Interviewer: The target is sulfiredoxin: MGLRAGGALGRAGADRGAREGPGPGGGAQGGSIHSGCIAAVHNVPMSVLIRPLPSVLDPAKVQSLVDTIRENPDSVPPIDVLWIKGAQGGDYFYSFGGCHRYAAYQQLQRETIPAKLVQSTISDLRVYLGSSTPDLQ

The starting nanobody, numbered sequentially along its chain, is: QVQLQESGGGLVQAGGSLRLSCTTSGFTSSILSMSWFRQAPGEEREFVGRILLFIDSTRYADSVKGRFTISRDNAKNTFYLQMNSLKTEDTAVYYCAARLPGEPYYYWGQGTQVTVSS

Predicted complex (target, then binder):
């Protein structure tokens, strides 16, 4: 039996037995909600990313992604990166998801990673870090 | 031996223009961003604007939008702050400040005085 993601949008585009979840397109729910900025995909330097939470990695998934990046990089979705403006205009690039993709690009020693930059706020960061959220300037 | 050196400050009449330069040297890795700050006597230091280098994105404080422009010349390792339609409220010491990837702090220049007379 097929499974539907909430919102009835994603389905796997591939015909295989591997566990392949559709990446949810991060559409705002329909209707009137509108972001004040458009998220864009960039080749973001790995060195600008801040990943403050530990990751639990499956080595087989990391290797599978390494192989995929070598053979068909366009099939690997970009990671999400929170682009946060500090109180004094600083720019901070936080990454929380995509740990297997991040690890694969790291293993391949790539300088950049395809990432969707999502303009975000300190309040968005606090969802992940709680009381450990730094005072960004 | 990272160094940032501002230049181009001086006295200018209100309504006039001035271009500040920030020359960088000694950086062993790519700069993430170059920012301009200013501090007037008796005031806290205030953000003016910045350029993010990997996407060439600029952002400005509301008080200077439309009047100030940040640019760069990679061949000269130099960043510029073009200041137009200057007001007496723009009088301050102006600093350039760089951030490197993965580092939370700024590297600061020594500052250059801008004085706008009425």
């Amino acid at each position: 039996m097929g499974l539907r993601a909430g919102g009835a949008l994603g389905r796997a585009g591939a015909d295989r037995g591997a566990r392949e979840g559709p990446g949810p397109g991060g559409g705002a729910q329909g209707g009137s909600i509108h972001s004040g900025c458009i998220a864009a995909v960039h080749n973001v330097p790995m060195s600008v990313l801040i990943r403050p939470l530990p990751s639990v990695l499956d080595p087989a998934k990391v290797q599978s992604l390494v192989d995929t990046i070598r053979e068909n990089p366009d099939s690997v979705p970009p990671i999400d990166v929170l682009w946060i403006k500090g109180a004094q205009g600083g720019d901070y690039f936080y990454s929380f998801g995509g740990c297997h993709r991040y690890a694969a690009y790291q293993q391949l020693q790539r300088e950049t990673i395809p990432a969707k930059l999502v303009q975000s706020t300190i309040s968005d960061l606090r969802v992940y870090l709680g009381s450990s959220t730094p005072d960004l300037q | 031996q990272v160094q940032l050196q501002e230049s181009g400050g001086g006295l200018v009449q209100a309504g006039g223009s001035l271009r500040l330069s920030c020359t960088t040297s000694g950086f062993t890795s790519s700069i993430l961003s170059m920012s301009w700050f200013r501090q007037a006597p008796g005031e806290e230091r205030e953000f003016v604007g910045r350029i993010l280098l990997f996407i060439d994105s600029t952002r400005y404080a509301d008080s200077v939008k439309g009047r100030f422009t940040i640019s760069r010349d990679n061949a000269k390792n130099t960043f510029y702050l073009q200041m137009n339609s200057l007001k007496t409220e723009d009088t301050a010491v102006y600093y350039c400040a760089a951030r490197l990837p993965g580092e939370p702090y700024y590297y600061w220049g020594q500052g250059t005085q801008v004085t706008v007379s009425s």

Designer: All structures and effects of sequence changes here are inferred from computational predictions, not measured.

Interviewer: Does Arg50→Phe + Ile55→Leu, in the binder's CDR2 loop, weaken or strengthen binding?

Designer: It is predicted to weaken it greatly. In the parent, Arg50 forms a salt bridge with target Asp91, and Ile55 rests against target His42 and Trp83. The variant has no reliable placement. Losing the charge pair is a plausible cause, though neither change is isolated.

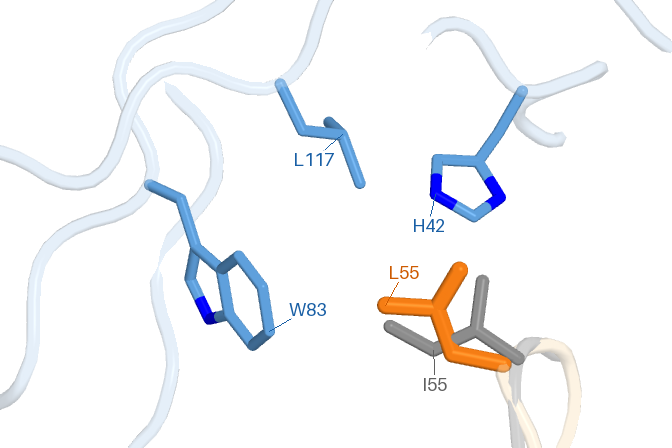
Ile55→Leu overlaid on the parent's pose, with the old side chain gray, the new orange, and target His42, Trp83 and Leu117 blue. In every panel, a dashed line is a polar contact in that particular model; some don't hold up in repeat predictions, and the text doesn't count them.

Interviewer: Should I expect Phe54→Trp + Arg99→Met + Gly102→Tyr to leave binding intact, or change it?

Designer: Expect a change for the worse. In CDR2, Phe54 lies against target Val44, Pro45 and Phe93. In CDR3, Arg99 and Gly102 hydrogen-bond to the target backbone at Asp91 and Ser47, respectively. The bulkier rings may fit poorly, but the pose is too uncertain to tell.

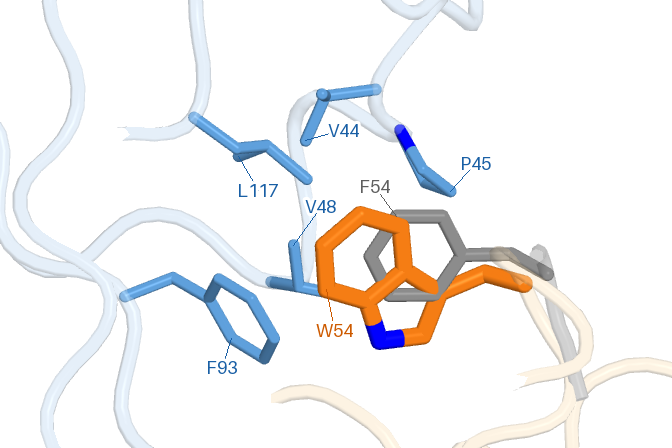
Phe54→Trp overlaid on the parent's pose, beside target Val44, Pro45 and Phe93.

Interviewer: What's the binding outcome of Gly102→Arg + Pro104→Phe in CDR3?

Designer: A large predicted improvement, making this the parent. Arg102 retains a hydrogen bond to target Ser47's backbone and adds packing that glycine lacked. Pro104 only grazes target Tyr92, whereas Phe104 presses against it and Leu136. Binder Phe54 also gains target Val48. Either change could be responsible.

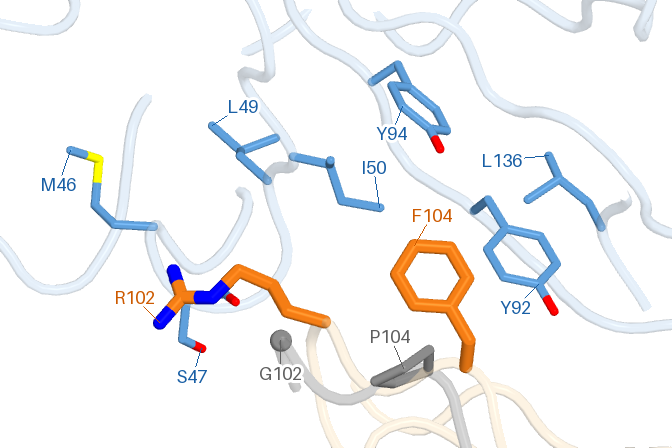
Gly102→Arg + Pro104→Phe with target Ser47, Tyr92 and Leu136.

Interviewer: Could Arg99→Gln + Leu100→Lys + Tyr106→Phe, all in CDR3, weaken the interaction?

Designer: Unlikely; it is predicted to strengthen it, and all three carry forward. Gln99 keeps the bond to target Asp91's backbone and fits against Gly90 and Asp91. Without the hydroxyl, Phe106 settles onto target Gln88, Gly90 and Gln137, which tyrosine only brushes. Neither residue at binder position 100 makes lasting contact.

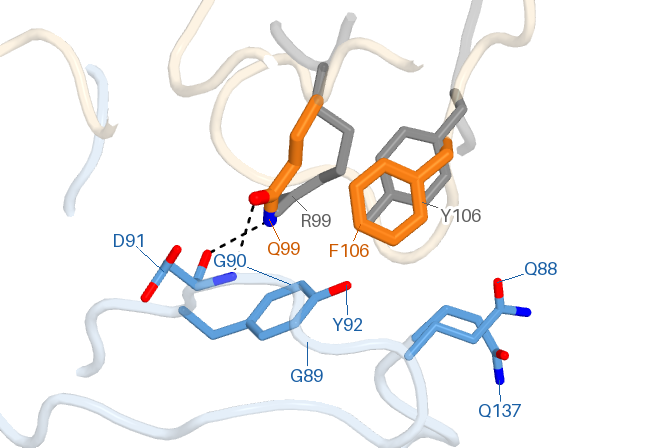
Arg99→Gln + Tyr106→Phe with target Gln88, Gly90, Asp91 and Gln137.

Interviewer: Does Leu52→Arg + Ile55→Tyr in CDR2 weaken or strengthen binding?

Designer: Weakens, by prediction. Leu52 touches target Trp83, Asp91 and Phe93. Arg52 abandons both rings and pairs with Asp91, near the target's positive Lys85, while binder Arg50 loses its salt bridge. Tyr55 trades target His42 and Trp83 for Leu3. The new charge pair apparently cannot repay these losses.

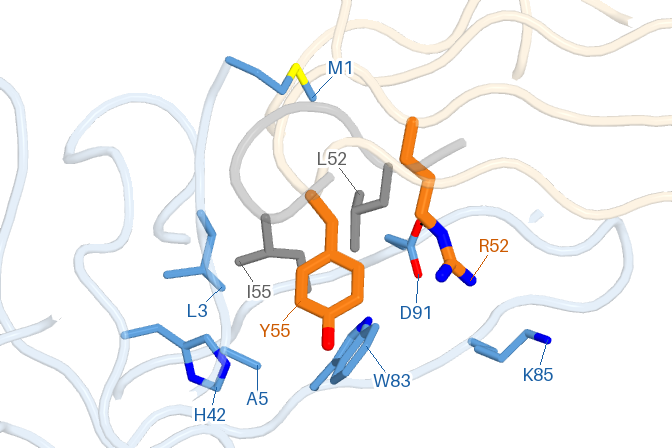
Leu52→Arg + Ile55→Tyr with target Leu3, Trp83, Lys85 and Asp91.

Interviewer: Should Arg50→Thr + Arg102→Leu leave binding intact, or change it?

Designer: Expect it to get much worse, with no dependable pose. Threonine cannot form Arg50's salt bridge, and leucine's side chain cannot replace Arg102's hydrogen bonds to the target backbone at Met46, Ser47 and Leu49.

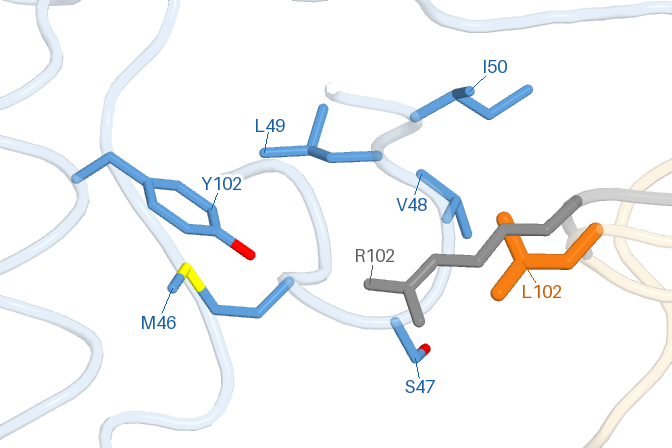
Arg102→Leu with target Met46, Ser47 and Leu49.

Interviewer: What's the outcome of Gln99→Lys + Phe104→Leu + Phe106→Asp?

Designer: A large reduction in predicted binding. These positions normally cover target Gln88, Gly90 to Tyr92, and the C-terminal tail. All three lose steady contact, the binder shifts, and its Arg50 salt bridge breaks.

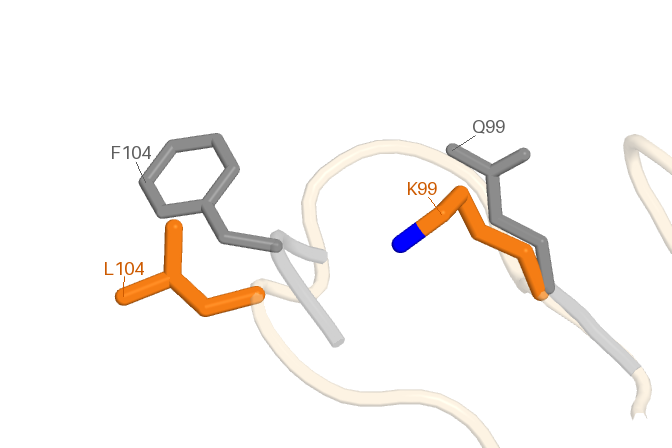
Gln99→Lys + Phe104→Leu, with the parent overlaid on the variant's pose.

Interviewer: Could Arg59→Asn + Phe106→Gln weaken the interaction?

Designer: Yes, the prediction is weaker. In CDR2, Asn59 removes a like charge near target Lys85 but loses Arg59's bond to target Gly89's backbone. Gln106 exchanges the ring's packing for a hydrogen bond to target Gln88's backbone, possibly a poor trade.

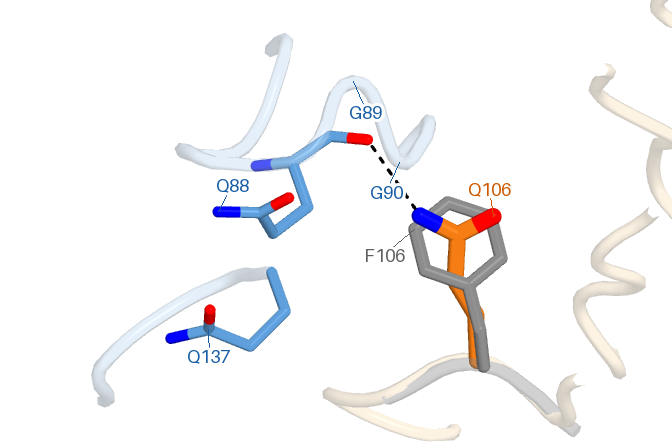
Phe106→Gln with target Gln88, Gly90 and Gln137.

Interviewer: Does Arg102→Glu + Tyr105→Val in CDR3 weaken or strengthen binding?

Designer: Modelled binding weakens sharply. Glutamate's side chain cannot donate arginine's hydrogen bonds, and Glu102 loses steady contact. Position 105 is peripheral before and after. The pose shifts, and binder Phe104 loses its bonds to target Tyr92 and Gln137.

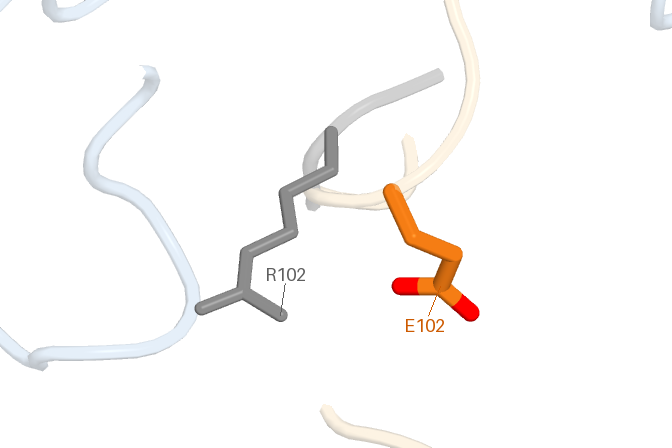
Arg102→Glu, with the parent overlaid on the variant's pose.

Interviewer: Should I expect Phe54→Val + Ile55→His to leave binding intact, or change it?

Designer: Expect a steep decline, with no trustworthy pose. The parent's Phe54 covers a hydrophobic target patch of Val44, Pro45, Val48, Phe93 and Leu117. Valine may be too small for it, and histidine may suit target His42 and Trp83 less well than isoleucine.

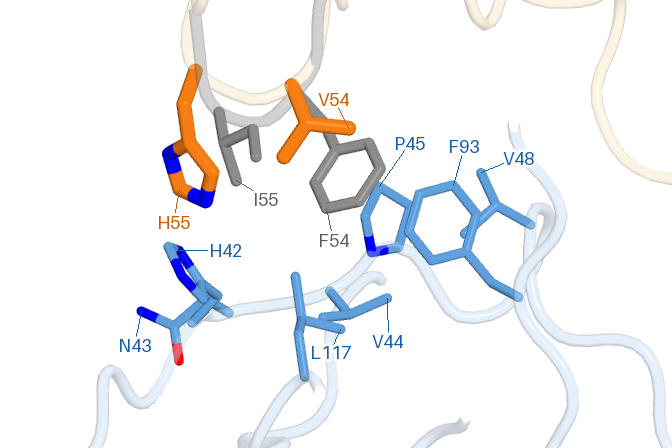
Phe54→Val + Ile55→His overlaid on the parent's pose, beside target His42, Val44 and Phe93.

Interviewer: What's the outcome of Phe54→Glu + Ile55→Thr + Arg102→Glu?

Designer: A large predicted reduction, again without a clear placement. In the parent's pose, one acid would face the hydrophobic patch and the other backbone carbonyls, both probably unfavorable. Threonine also offers less nonpolar surface than isoleucine.

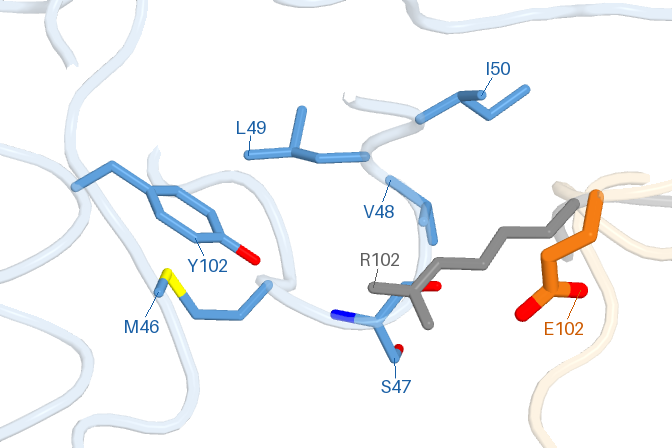
Arg102→Glu overlaid on the parent's pose, beside target Met46, Ser47 and Leu49.

Interviewer: Could Leu32→Ile + Gln99→Tyr weaken the interaction?

Designer: Yes, severely, the prediction says. Leu32 in CDR1 nestles against target Val48 and Phe93, and Gln99 against target Gly90 and Asp91. Different branching or a bulky ring might crowd these spots, but the variant's contacts are unresolved.

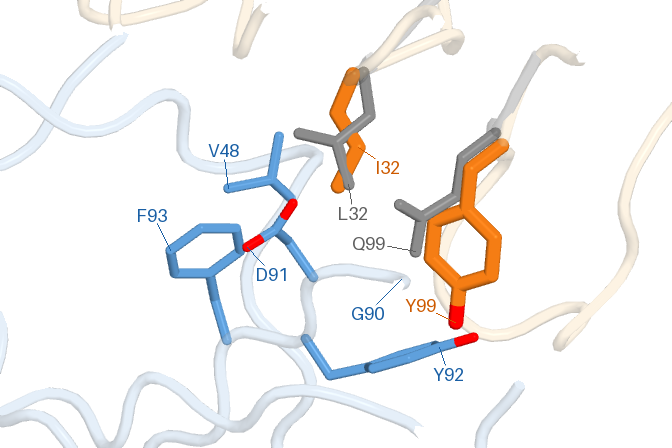
Leu32→Ile + Gln99→Tyr overlaid on the parent's pose, beside target Val48, Asp91 and Phe93.

Interviewer: Does Leu52→Tyr + Gln99→Arg + Phe106→Tyr weaken or strengthen binding?

Designer: It greatly weakens computed binding, and the binder docks differently. Tyr52 gains hydrogen bonds to target Lys85 and Asp91 but loses Phe93. Arg99 approaches that same positive lysine, and Tyr106 leaves its site to bond with target Glu20. New hydrogen bonds need not mean a better interface.

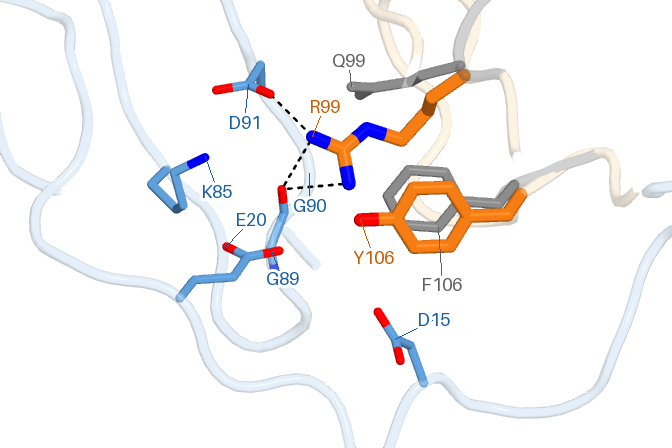
Gln99→Arg + Phe106→Tyr, with the parent overlaid on the variant's pose, beside target Glu20, Lys85 and Gly89.

Interviewer: Should Ser33→Thr + Phe104→Pro leave binding intact, or change it?

Designer: Expect a change for the better; this becomes the parent. In CDR1, Thr33, a methyl group larger, rests against target Asp91, whereas serine has no steady contact. Pro104 gives up packing against target Tyr92 and Pro134 but keeps Leu136 and its own backbone's bonds to target Tyr92 and Gln137. The ring thus seems dispensable, suggesting that Arg102 drives the earlier gain.

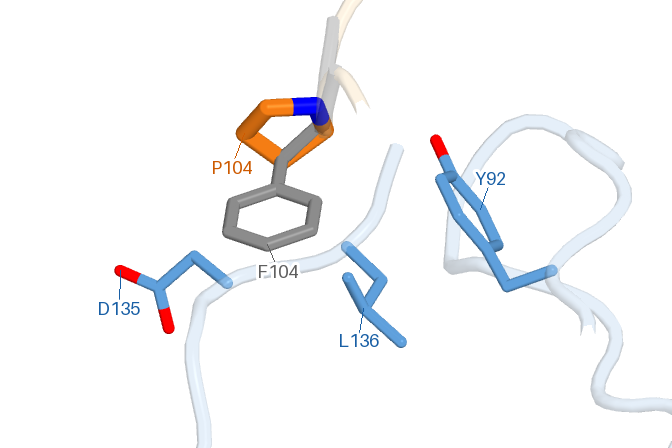
Phe104→Pro, with the old binder overlaid on the new pose, beside target Tyr92, Asp135 and Leu136.

Interviewer: What's the binding outcome of Phe54→Leu + Thr58→Val + Phe106→Trp?

Designer: A large predicted reduction. Leu54 reaches only Pro45 and Phe93 of the target's hydrophobic patch. Trp106 keeps its packing and adds a bond to target Gln137's backbone, while position 58 in CDR2 has no steady contact either way. Poorer coverage of the patch is a likely contributor.

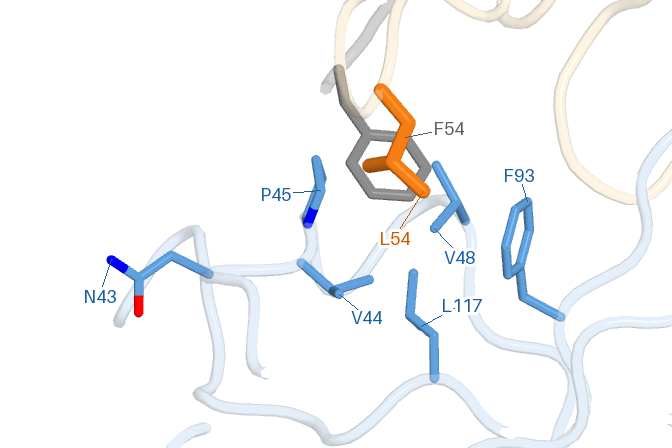
Phe54→Leu with target Val44, Pro45, Val48, Phe93 and Leu117.

Interviewer: Could Tyr105→Arg + Phe106→Tyr weaken the interaction?

Designer: Yes, it is expected to weaken it markedly. Position 105 still only skims the target. Tyr106 bonds to the target backbone at Gln88 and Gly90 but stops packing against Gly90. Binder Phe54 loses target Val48, and binder Pro104 loses target Leu136. These modest differences don't fully explain the drop.

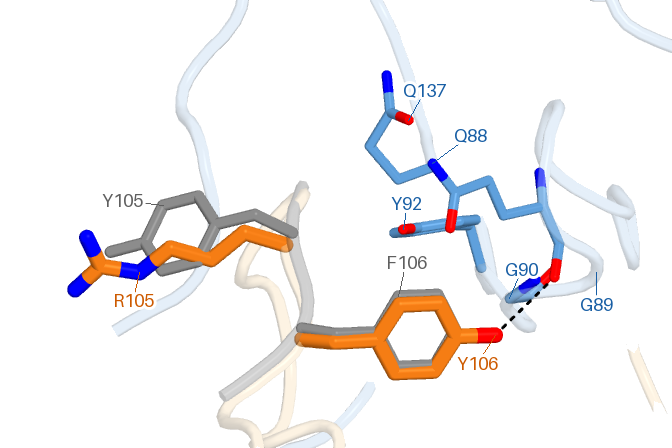
Tyr105→Arg + Phe106→Tyr with target Gln88, Gly90, Tyr92 and Gln137.

Interviewer: Does Thr33→Ser + Pro101→Arg + Phe106→Pro weaken or strengthen binding?

Designer: It weakens predicted binding greatly, leaving no credible pose. Serine removes a methyl near target Asp91, arginine brings charge where CDR3's Pro101 meets target Val48, and Pro106 lacks the aromatic surface. Any of these could contribute.

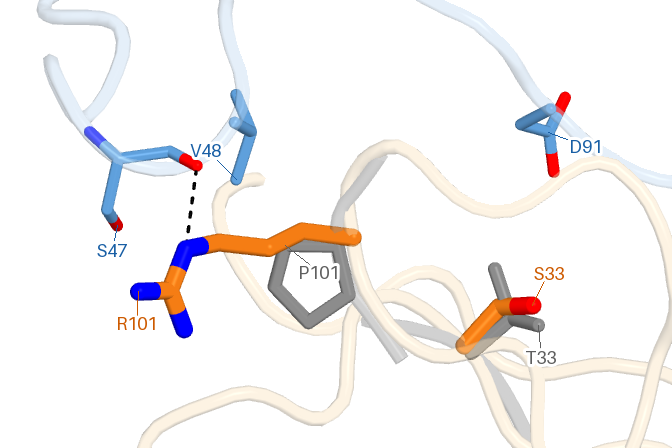
Thr33→Ser + Pro101→Arg with target Ser47, Val48 and Asp91.

Interviewer: Which design is best overall?

Designer: The one carrying Ser33→Thr + Arg99→Gln + Leu100→Lys + Gly102→Arg + Tyr106→Phe, with proline restored at 104. It is predicted to bind far better than the start, through a confidently modelled interface.

Its sequence is: QVQLQESGGGLVQAGGSLRLSCTTSGFTSSILTMSWFRQAPGEEREFVGRILLFIDSTRYADSVKGRFTISRDNAKNTFYLQMNSLKTEDTAVYYCAAQKPREPYFYWGQGTQVTVSS

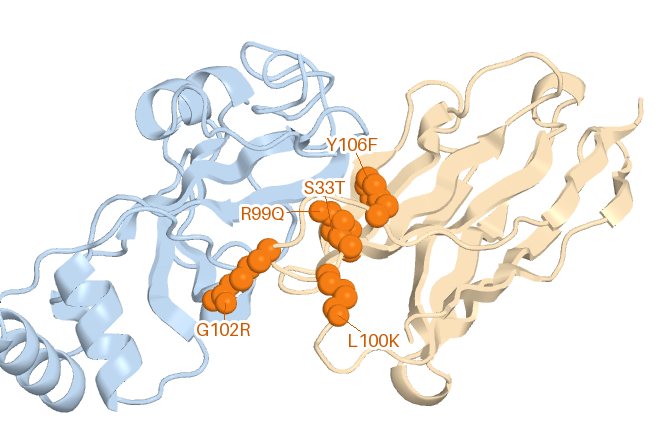
The final complex, with the target pale blue, the binder pale orange, and side chains differing from the start as orange spheres.

Interviewer: What does this target want from a binder?

Designer: The predictions favor nonpolar side chains at binder positions 32, 52, 54, 55 and 101, covering the target surface around Val48, Trp83 and Phe93, with phenylalanine at 54. They also favor Arg50 pairing with target Asp91, Thr33 and Gln99 fitting beside it, and Arg102 donating hydrogen bonds to the target backbone around Ser47. Near the target's tail, Pro104 suffices, and Phe106 supplies a plain aromatic ring.

Although the changes come in groups, leaving individual credit uncertain, the predictions argue against removing Arg50 or Arg102, shrinking Phe54, putting charge on the hydrophobic surface, or making position 106 polar.